The target was UPF0235 protein X474_01765, from Bacteria.

Target sequence: MLELKPSADGVSFAVKVTPRASKDSLNGVVEGVLKIRLNAPPVDGAANKALVRFLAKTLNTSKSRVKIISGEKSRQKRIKVSGITPEEVKKGLGV

Starting minibinder sequence: SEDQQLEDLYYYLYYRWRYLDRAIQRLFAAGAGSPRQRRRLRRLFREYLRVDDELSRASQERQRRRRQQ

Predicted starting complex, target first:
Amino acid sequence: MLELKPSADGVSFAVKVTPRASKDSLNGVVEGVLKIRLNAPPVDGAANKALVRFLAKTLNTSKSRVKIISGEKSRQKRIKVSGITPEEVKKGLGV
Amino acid sequence: SEDQQLEDLYYYLYYRWRYLDRAIQRLFAAGAGSPRQRRRLRRLFREYLRVDDELSRASQERQRRRRQQ
């Protein structure tokens, strides 16, 4: 089960990113962490931009509402999405 | 039991996945610049991707069985 941390202004959760994939996709949940594959080179800036774009698209929200709040240089990151409920996140991610 | 076999497989894959992730990170931090080190990194990453897929499938099946209980 994906571990979601709600707050007054959004929801945060942990992701594990695997770059250099053939396509962007959700790859399930392991020990409360969402696994994501990205078709992006393993350069921090490019992978981070691709991650934000992918999550915004998947959750049907703007890129400006999706932030990497920790782990910017790590494959395990914490994401915060503003203006969204935990139920909307679960529905959008299919979790 | 089948449920215990799935749990054993899941945790085997999970710890293997964590080991491979840490091994890749250590090579990256060490500046894996030699041809030998780059070959090792490619082998580790290929294995990591395989284990990552297997772990995802095991995790999905594990969750499916828990919802049916």

All structures and binding outcomes described here were computed, and none was measured in an experiment.

## Design 1: Y10→F

The predicted verdict on Y10→F was greatly reduced binding relative to the starting design, which served as the current lead. Y10, in the binder's first helix, had rested against target E31 and formed a hydrogen bond with it. With phenylalanine there, no reliable complex could be modelled. Since the swap removed only the hydroxyl, the bond to E31 was probably important.

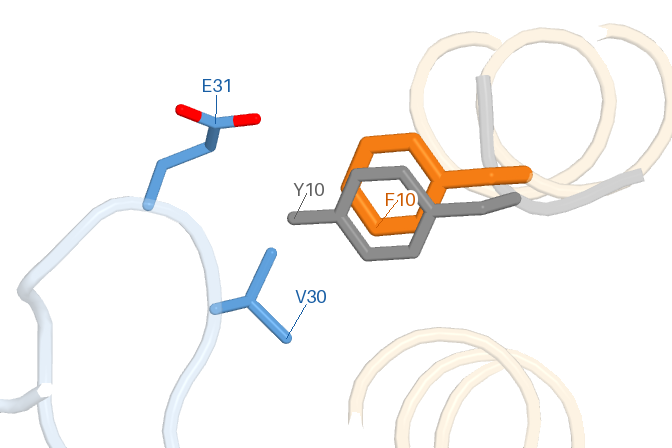
Y10→F beside target V30 and E31, with the old side chain in gray, the new one in orange and target residues in blue. Dashes in these pictures mark polar contacts in a single prediction; some don't hold up in repeat predictions, and the text doesn't count them.

## Design 2: Y10→I

Y10→I produced far looser predicted binding than the current lead, and the binder's placement became uncertain. Isoleucine is shorter than tyrosine, branched and nonpolar, so it probably could neither reproduce the ring's packing on target E31 nor satisfy that carboxylate.

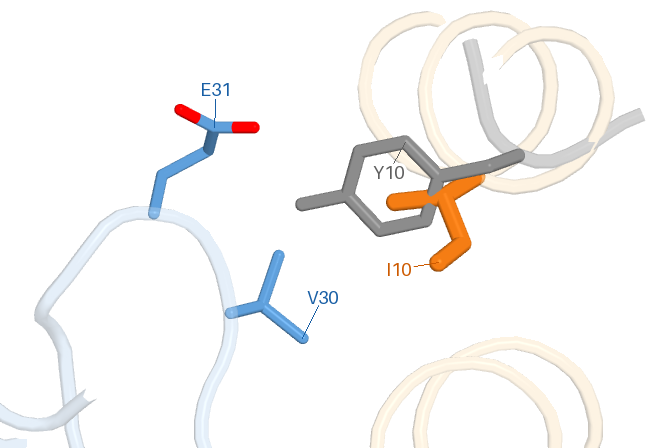
Y10→I beside target V30 and E31.

## Design 3: D21→Q

The computed outcome of D21→Q was a large loss of binding. In the current lead, D21 on the first helix formed salt bridges with target K16 and R75. The glutamine variant yielded no dependable model of the complex. A longer, neutral amide was presumably a poor substitute for a carboxylate between two positive charges.

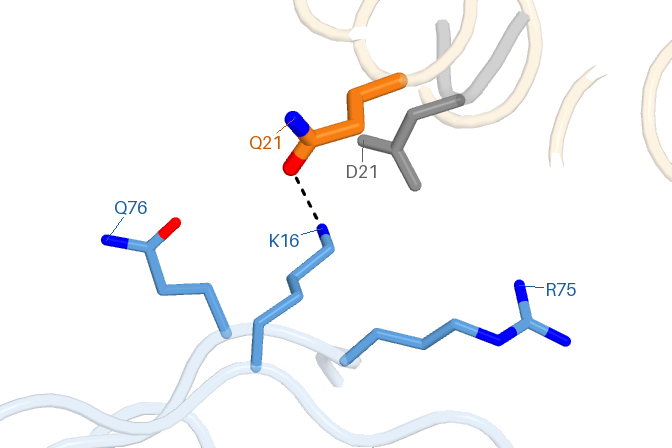
Y-independent swap D21→Q beside target K16, R75 and Q76.

## Design 4: F28→E and F45→Y

When F28→E and F45→Y were applied, binding was predicted to strengthen. Position 28, in the first helix, had no lasting contact with the target before or after. In the second helix, F45 had lain against target T18, whereas Y45 formed a hydrogen bond to the backbone of target P19, and binder Y48 now packed against T18. The added hydroxyl offered a plausible explanation, although neither swap was tested alone. Both were carried forward, and this design became the current lead.

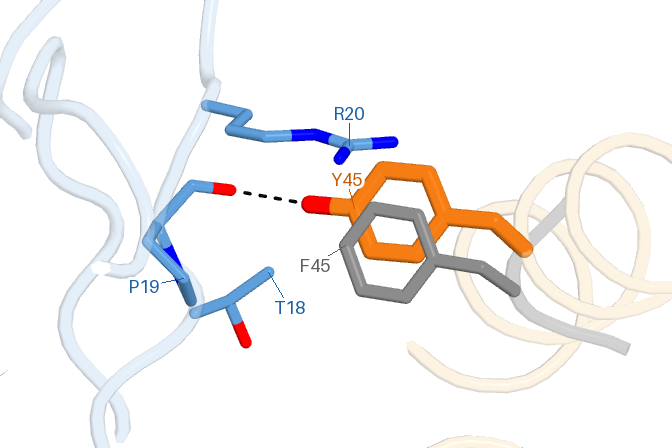
F45→Y beside target T18, P19 and R20.

## Design 5: D53→F, L55→A and Q63→A

With D53→F, L55→A and Q63→A together, predicted affinity fell far below that of the current lead, and no trustworthy arrangement of the two chains emerged. All three positions lay in the second helix, where D53 had paired with target R37, L55 had packed against target V30, and Q63 had touched target M1. Removing a charge and trimming two packing side chains could each have contributed.

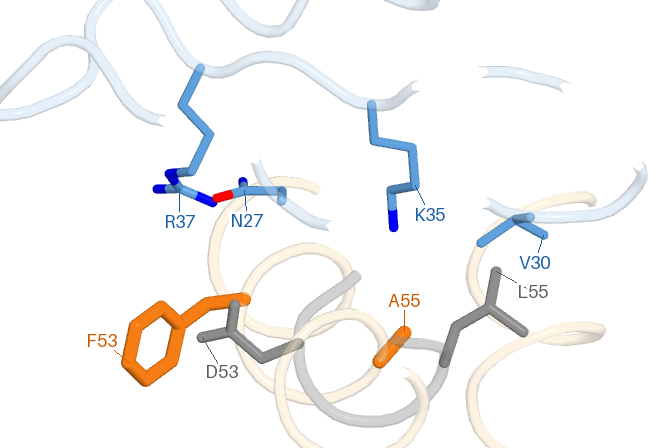
L55→A and D53→F beside target N27, V30, K35 and R37.

## Design 6: Y10→R, S56→Y and Q63→E

For Y10→R, S56→Y and Q63→E, the modelled verdict was sharply reduced binding, with the complex too uncertain to interpret. In the current lead, Y10 bonded to target E31, Q63 lay against target M1, and S56 in the second helix formed hydrogen bonds to target K35 and the backbone of target N27. Arginine could in principle have paired with E31, while tyrosine may have been too bulky for the serine's site, but these effects could not be separated.

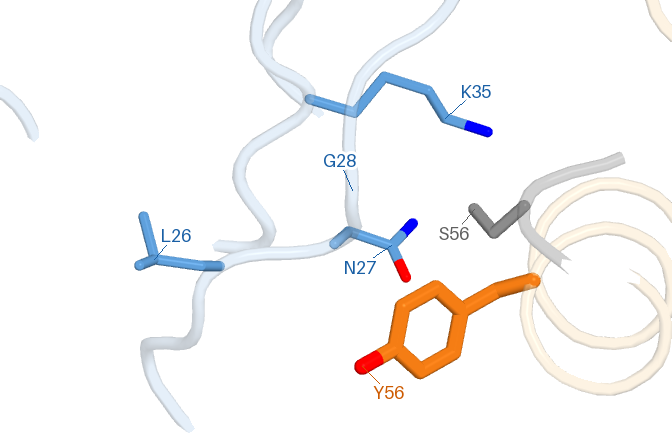
S56→Y beside target L26, N27, G28 and K35.

## Design 7: Q37→D and S56→V

Q37→D and S56→V produced looser predicted binding than the current lead. Binder position 37, in the second helix, stayed out of steady contact. V56 exchanged the serine's hydrogen bonds for packing against target N27, G28 and K35. Binder Y45 gained a hydrogen bond to target R75, but the first helix lost Y10's packing on target E31, W17's packing on K35 and D21's salt bridge with R75. The new contacts apparently did not make up for those lost.

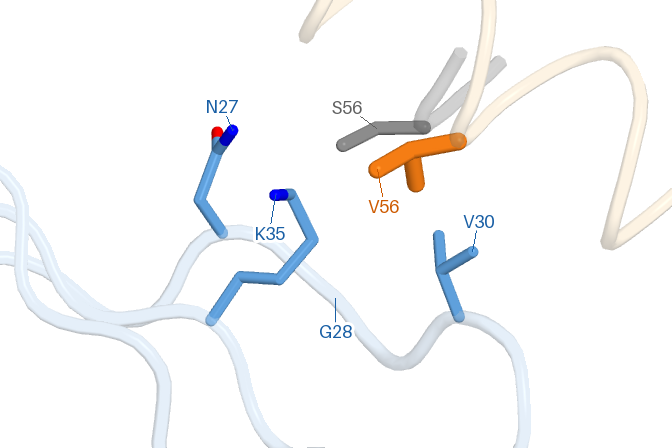
S56→V beside target N27, G28, V30 and K35.

## Design 8: Y10→R, Y48→D and Q63→L

The predicted outcome of Y10→R, Y48→D and Q63→L was a severe loss of binding, and the binder could not be placed with confidence. The swaps replaced the residues contacting target E31, T18 and M1, respectively. Aspartate at 48 offered little surface to cover T18, but the missing tyrosine at 10 might have been enough to account for the result.

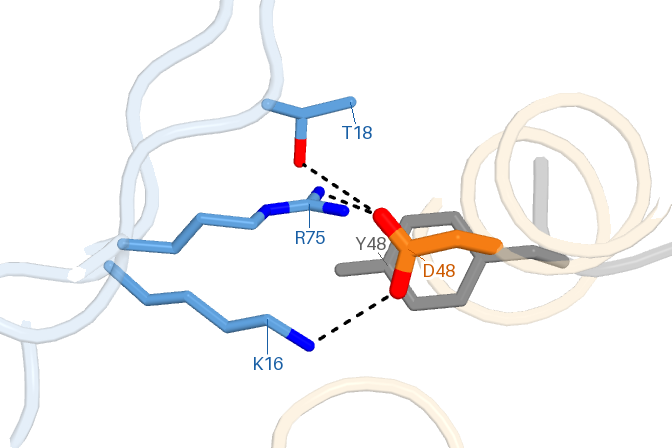
Y48→D beside target K16, T18 and R75.

## Design 9: W17→D

When W17→D was applied to the current lead, binding was predicted to weaken. The large ring of W17, in the first helix, had packed against target K16 and K35. Aspartate scarcely reached either lysine, although binder D53 gained a hydrogen bond to target N27. In this setting, the swap seemed to give up packing without obtaining a salt bridge in return.

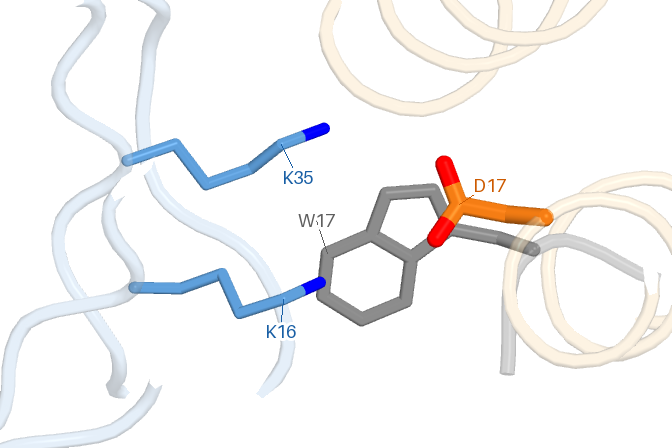
W17→D beside target K16 and K35.

## Design 10: D21→E and D53→W

Combining D21→E with D53→W lowered predicted affinity greatly relative to the current lead. E21 kept the salt bridge with target K16 but not the one with R75. W53 lay against target R37 where aspartate had paired with its charge, and binder Y48 lost its packing on target T18. Weaker charge pairing on both helices was a plausible cause, though neither swap was isolated.

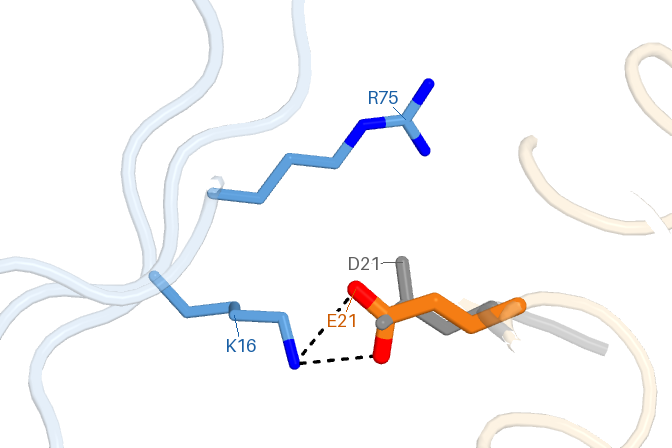
D21→E beside target K16 and R75.

## Design 11: S56→V

The computed verdict on S56→V alone was reduced binding. Valine packed against target N27 and K35 in place of the serine's hydrogen bonds, and binder Y45 again bonded to target R75. Binder W17 lost its packing on K35, and backbone hydrogen bonds disappeared between binder L49 and target R37 and between binder D52 and K35. This suggested that the valine was sufficient to explain the decline in design 7.

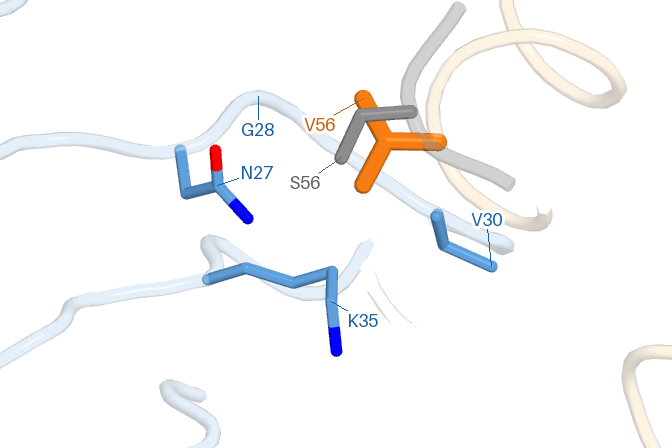
S56→V beside target N27, G28, V30 and K35.

## Design 12: D52→N

D52→N produced much looser predicted binding than the current lead and left no credible model of the complex. D52, in the second helix, had formed salt bridges with target K35 and R37, a hydrogen bond to target N27 and a backbone hydrogen bond with K35. Asparagine is nearly the same size and can still form hydrogen bonds, so the lost negative charge was the likeliest cause.

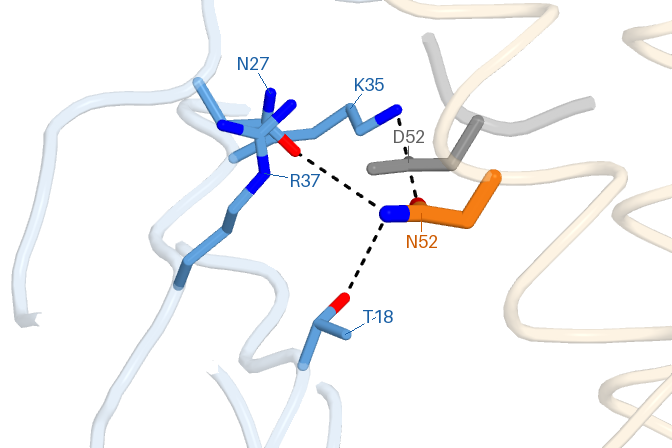
D52→N beside target T18, N27, K35 and R37.

## Design 13: Y14→N

The modelled outcome of Y14→N was a loss of binding. Y14, one helical turn from binder Y10, had covered target V30 and E31, whereas asparagine only grazed them. The small polar side chain probably could not replace the broad packing surface of the ring.

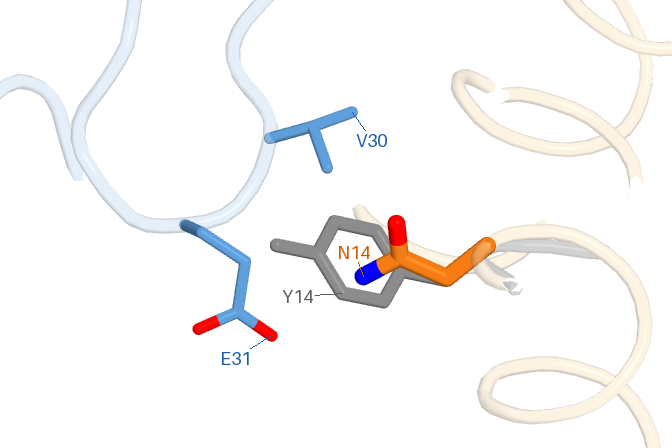
Y14→N beside target V30 and E31.

## Design 14: D21→M and Y48→A

When D21→M and Y48→A were applied, binding was predicted to weaken drastically, and no dependable binding position was found. Methionine had no charge to offer target K16 and R75, and alanine lacked the ring that had lain on target T18. The result agreed with a need for an acid at 21 but did not establish how much Y48 mattered.

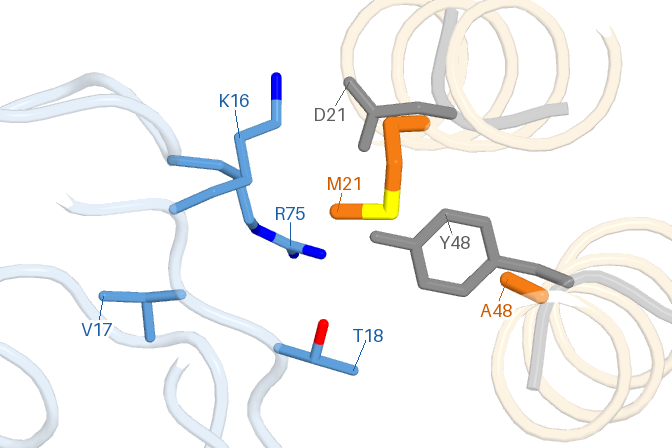
D21→M and Y48→A beside target K16, V17, T18 and R75.

## Design 15: Y10→E, D21→E and D52→N

With Y10→E, D21→E and D52→N, predicted affinity dropped far below that of the current lead, and the binder's position was unresolved. E10 would have put a negative charge near target E31, and E21 lengthened the acid facing target K16 and R75. D52→N, which removed the charge facing target K35 and R37, had already caused a large predicted loss alone, so little could be inferred about the other swaps.

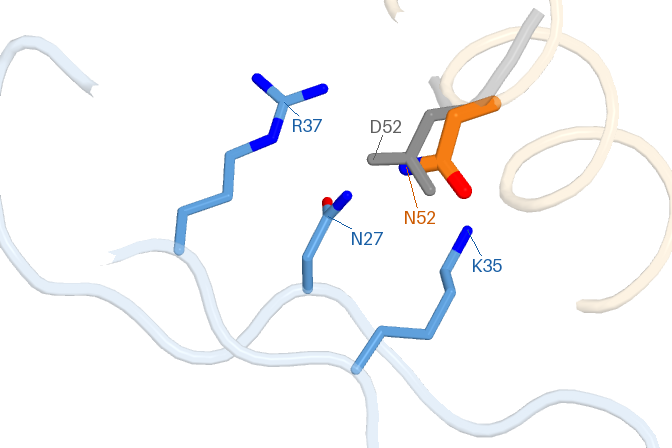
D52→N beside target N27, K35 and R37, with the variant laid onto the earlier design's pose.

## Design 16: Y10→M

The predicted verdict on Y10→M was greatly reduced binding. Methionine kept no steady contact with the target, so both the hydrogen bond and the packing on target E31 were lost. Binder L49 also lost its backbone hydrogen bond with target R37. Like phenylalanine and isoleucine, methionine lacks a hydroxyl, which supported the inference that nonpolar bulk was insufficient here.

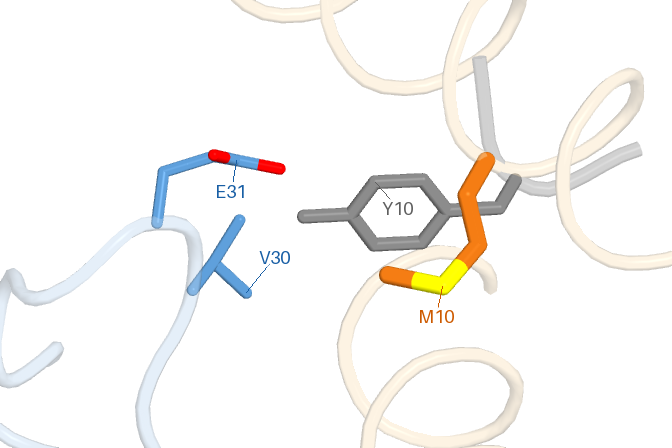
Y10→M beside target V30 and E31.

## Design 17: L49→F, S56→V and S59→A

L49→F, S56→V and S59→A, all in the second helix, produced tighter predicted binding than the current lead. L49 had made only a backbone hydrogen bond with target R37, whereas F49 packed against target T18, A21 and R37. V56 lay against target N27 and K35 in place of the serine's hydrogen bonds. A59 gave up a hydrogen bond to the backbone of target V29 and only brushed V29 and V30.

Elsewhere, binder E28 gained packing on target P42, and binder Q63 bonded to the backbone of target M1. Binder Y10 lost its packing on target E31, as did Y14 on both V30 and E31. Because S56→V alone had been unfavorable, the gain probably depended on one or both of its companions. The wider contact of F49 was an attractive but untested explanation. All three swaps were carried forward into the new current lead.

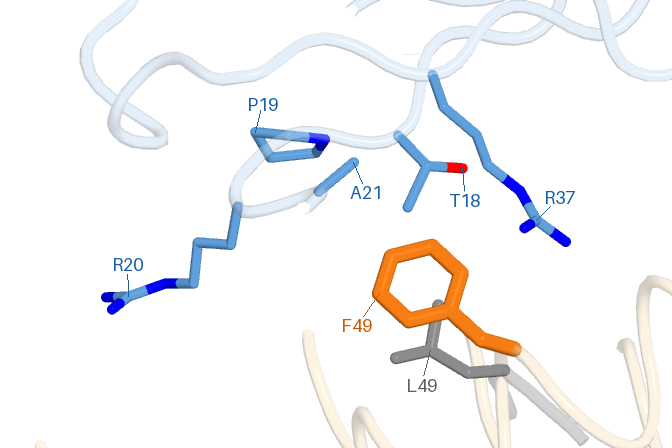
L49→F beside target T18, P19, R20, A21 and R37.

## Design 18: W17→D

The computed outcome of W17→D on this current lead was a gain in binding. Here W17 had packed only against target K16, and D17 formed a salt bridge with target K35. Binder Y14 regained its packing on target V30, and binder D21 its salt bridge with target R75. Packing on K35 passed from binder V56 to D52.

The same swap had lowered predicted binding in design 9, where tryptophan touched both lysines and aspartate paired with neither. The intervening swaps may have shifted the interface so that the ring contributed less and the acid could reach K35. This design became the current lead.

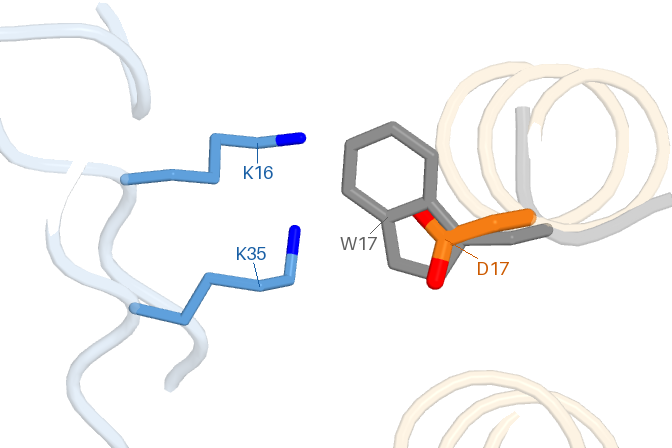
W17→D beside target K16 and K35.

## Design 19: Q25→W, D52→W and V56→S

When Q25→W, D52→W and V56→S were applied, binding was predicted to weaken greatly, and no reliable complex was obtained. Q25, in the first helix, had lain against target R75, and V56 against target N27 and G28. D52 had bonded to N27 and paired with target K35 and R37. Replacing that acid with a bulky neutral ring was a likely cause, given design 12, although the other swaps could have contributed.

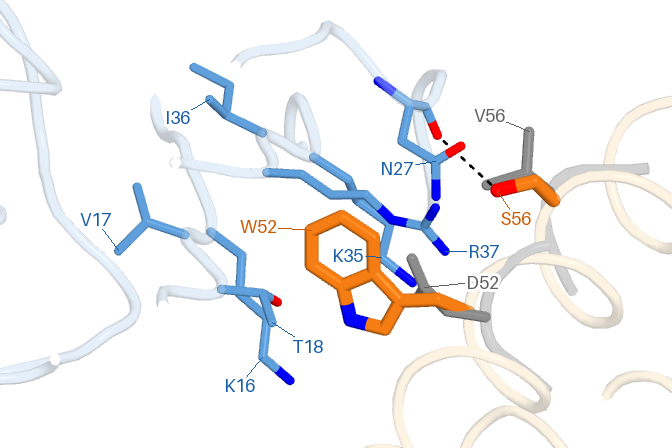
D52→W and V56→S beside target K16, T18, N27, K35 and R37.

## Overall result

Design 18 was the best overall, with a confidently modelled interface and far better predicted binding than the start. It carried W17→D, F28→E, F45→Y, L49→F, S56→V and S59→A.

Final minibinder sequence: SEDQQLEDLYYYLYYRDRYLDRAIQRLEAAGAGSPRQRRRLRRLYREYFRVDDELVRAAQERQRRRRQQ

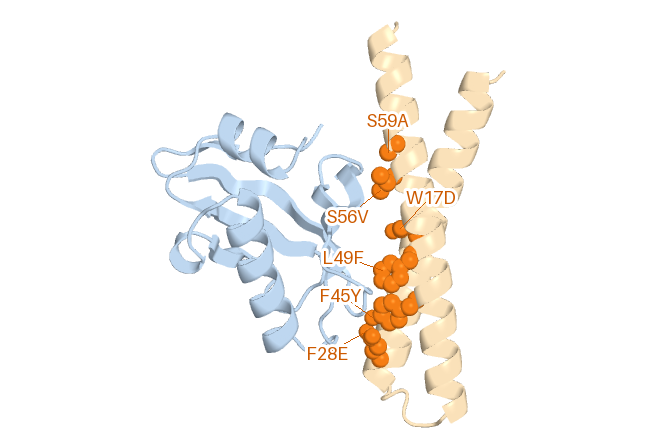
The whole final complex, with the target in pale blue, the binder in pale orange and side chains that differ from the start as orange spheres.

## What the predictions favored

The predictions favored acidic binder residues facing the target's basic side chains. The evidence was clearest for D21, opposite target K16 and R75, and D52, opposite target K35 and R37, since a neutral amide at either position caused a large predicted loss. Binder D53 and E28 added salt bridges with R37 and R75, respectively, but were never changed alone. D17 paired with K35 and helped only after the swaps at 49, 56 and 59.

Around target V30 and E31, the predictions favored tyrosine at binder position 10 for its hydrogen bond and a large packing side chain such as tyrosine at 14. Binder L55 also covered V30, and binder R62 paired with E31. Along target T18 to A21, the best design used the aromatic residues Y45, Y48 and F49, with Y45 also bonding to R75, although their separate contributions were unresolved. Against target N27 and G28, valine at 56 was favored only in the company of F49 and A59.

The changes to avoid, according to the predictions, were nonpolar replacements for Y10, a small polar residue at 14, and removal of the charge at 21 or 52. Large aromatic residues at 52, 53 or 56 appeared only in combinations with much poorer predicted binding and so warranted caution.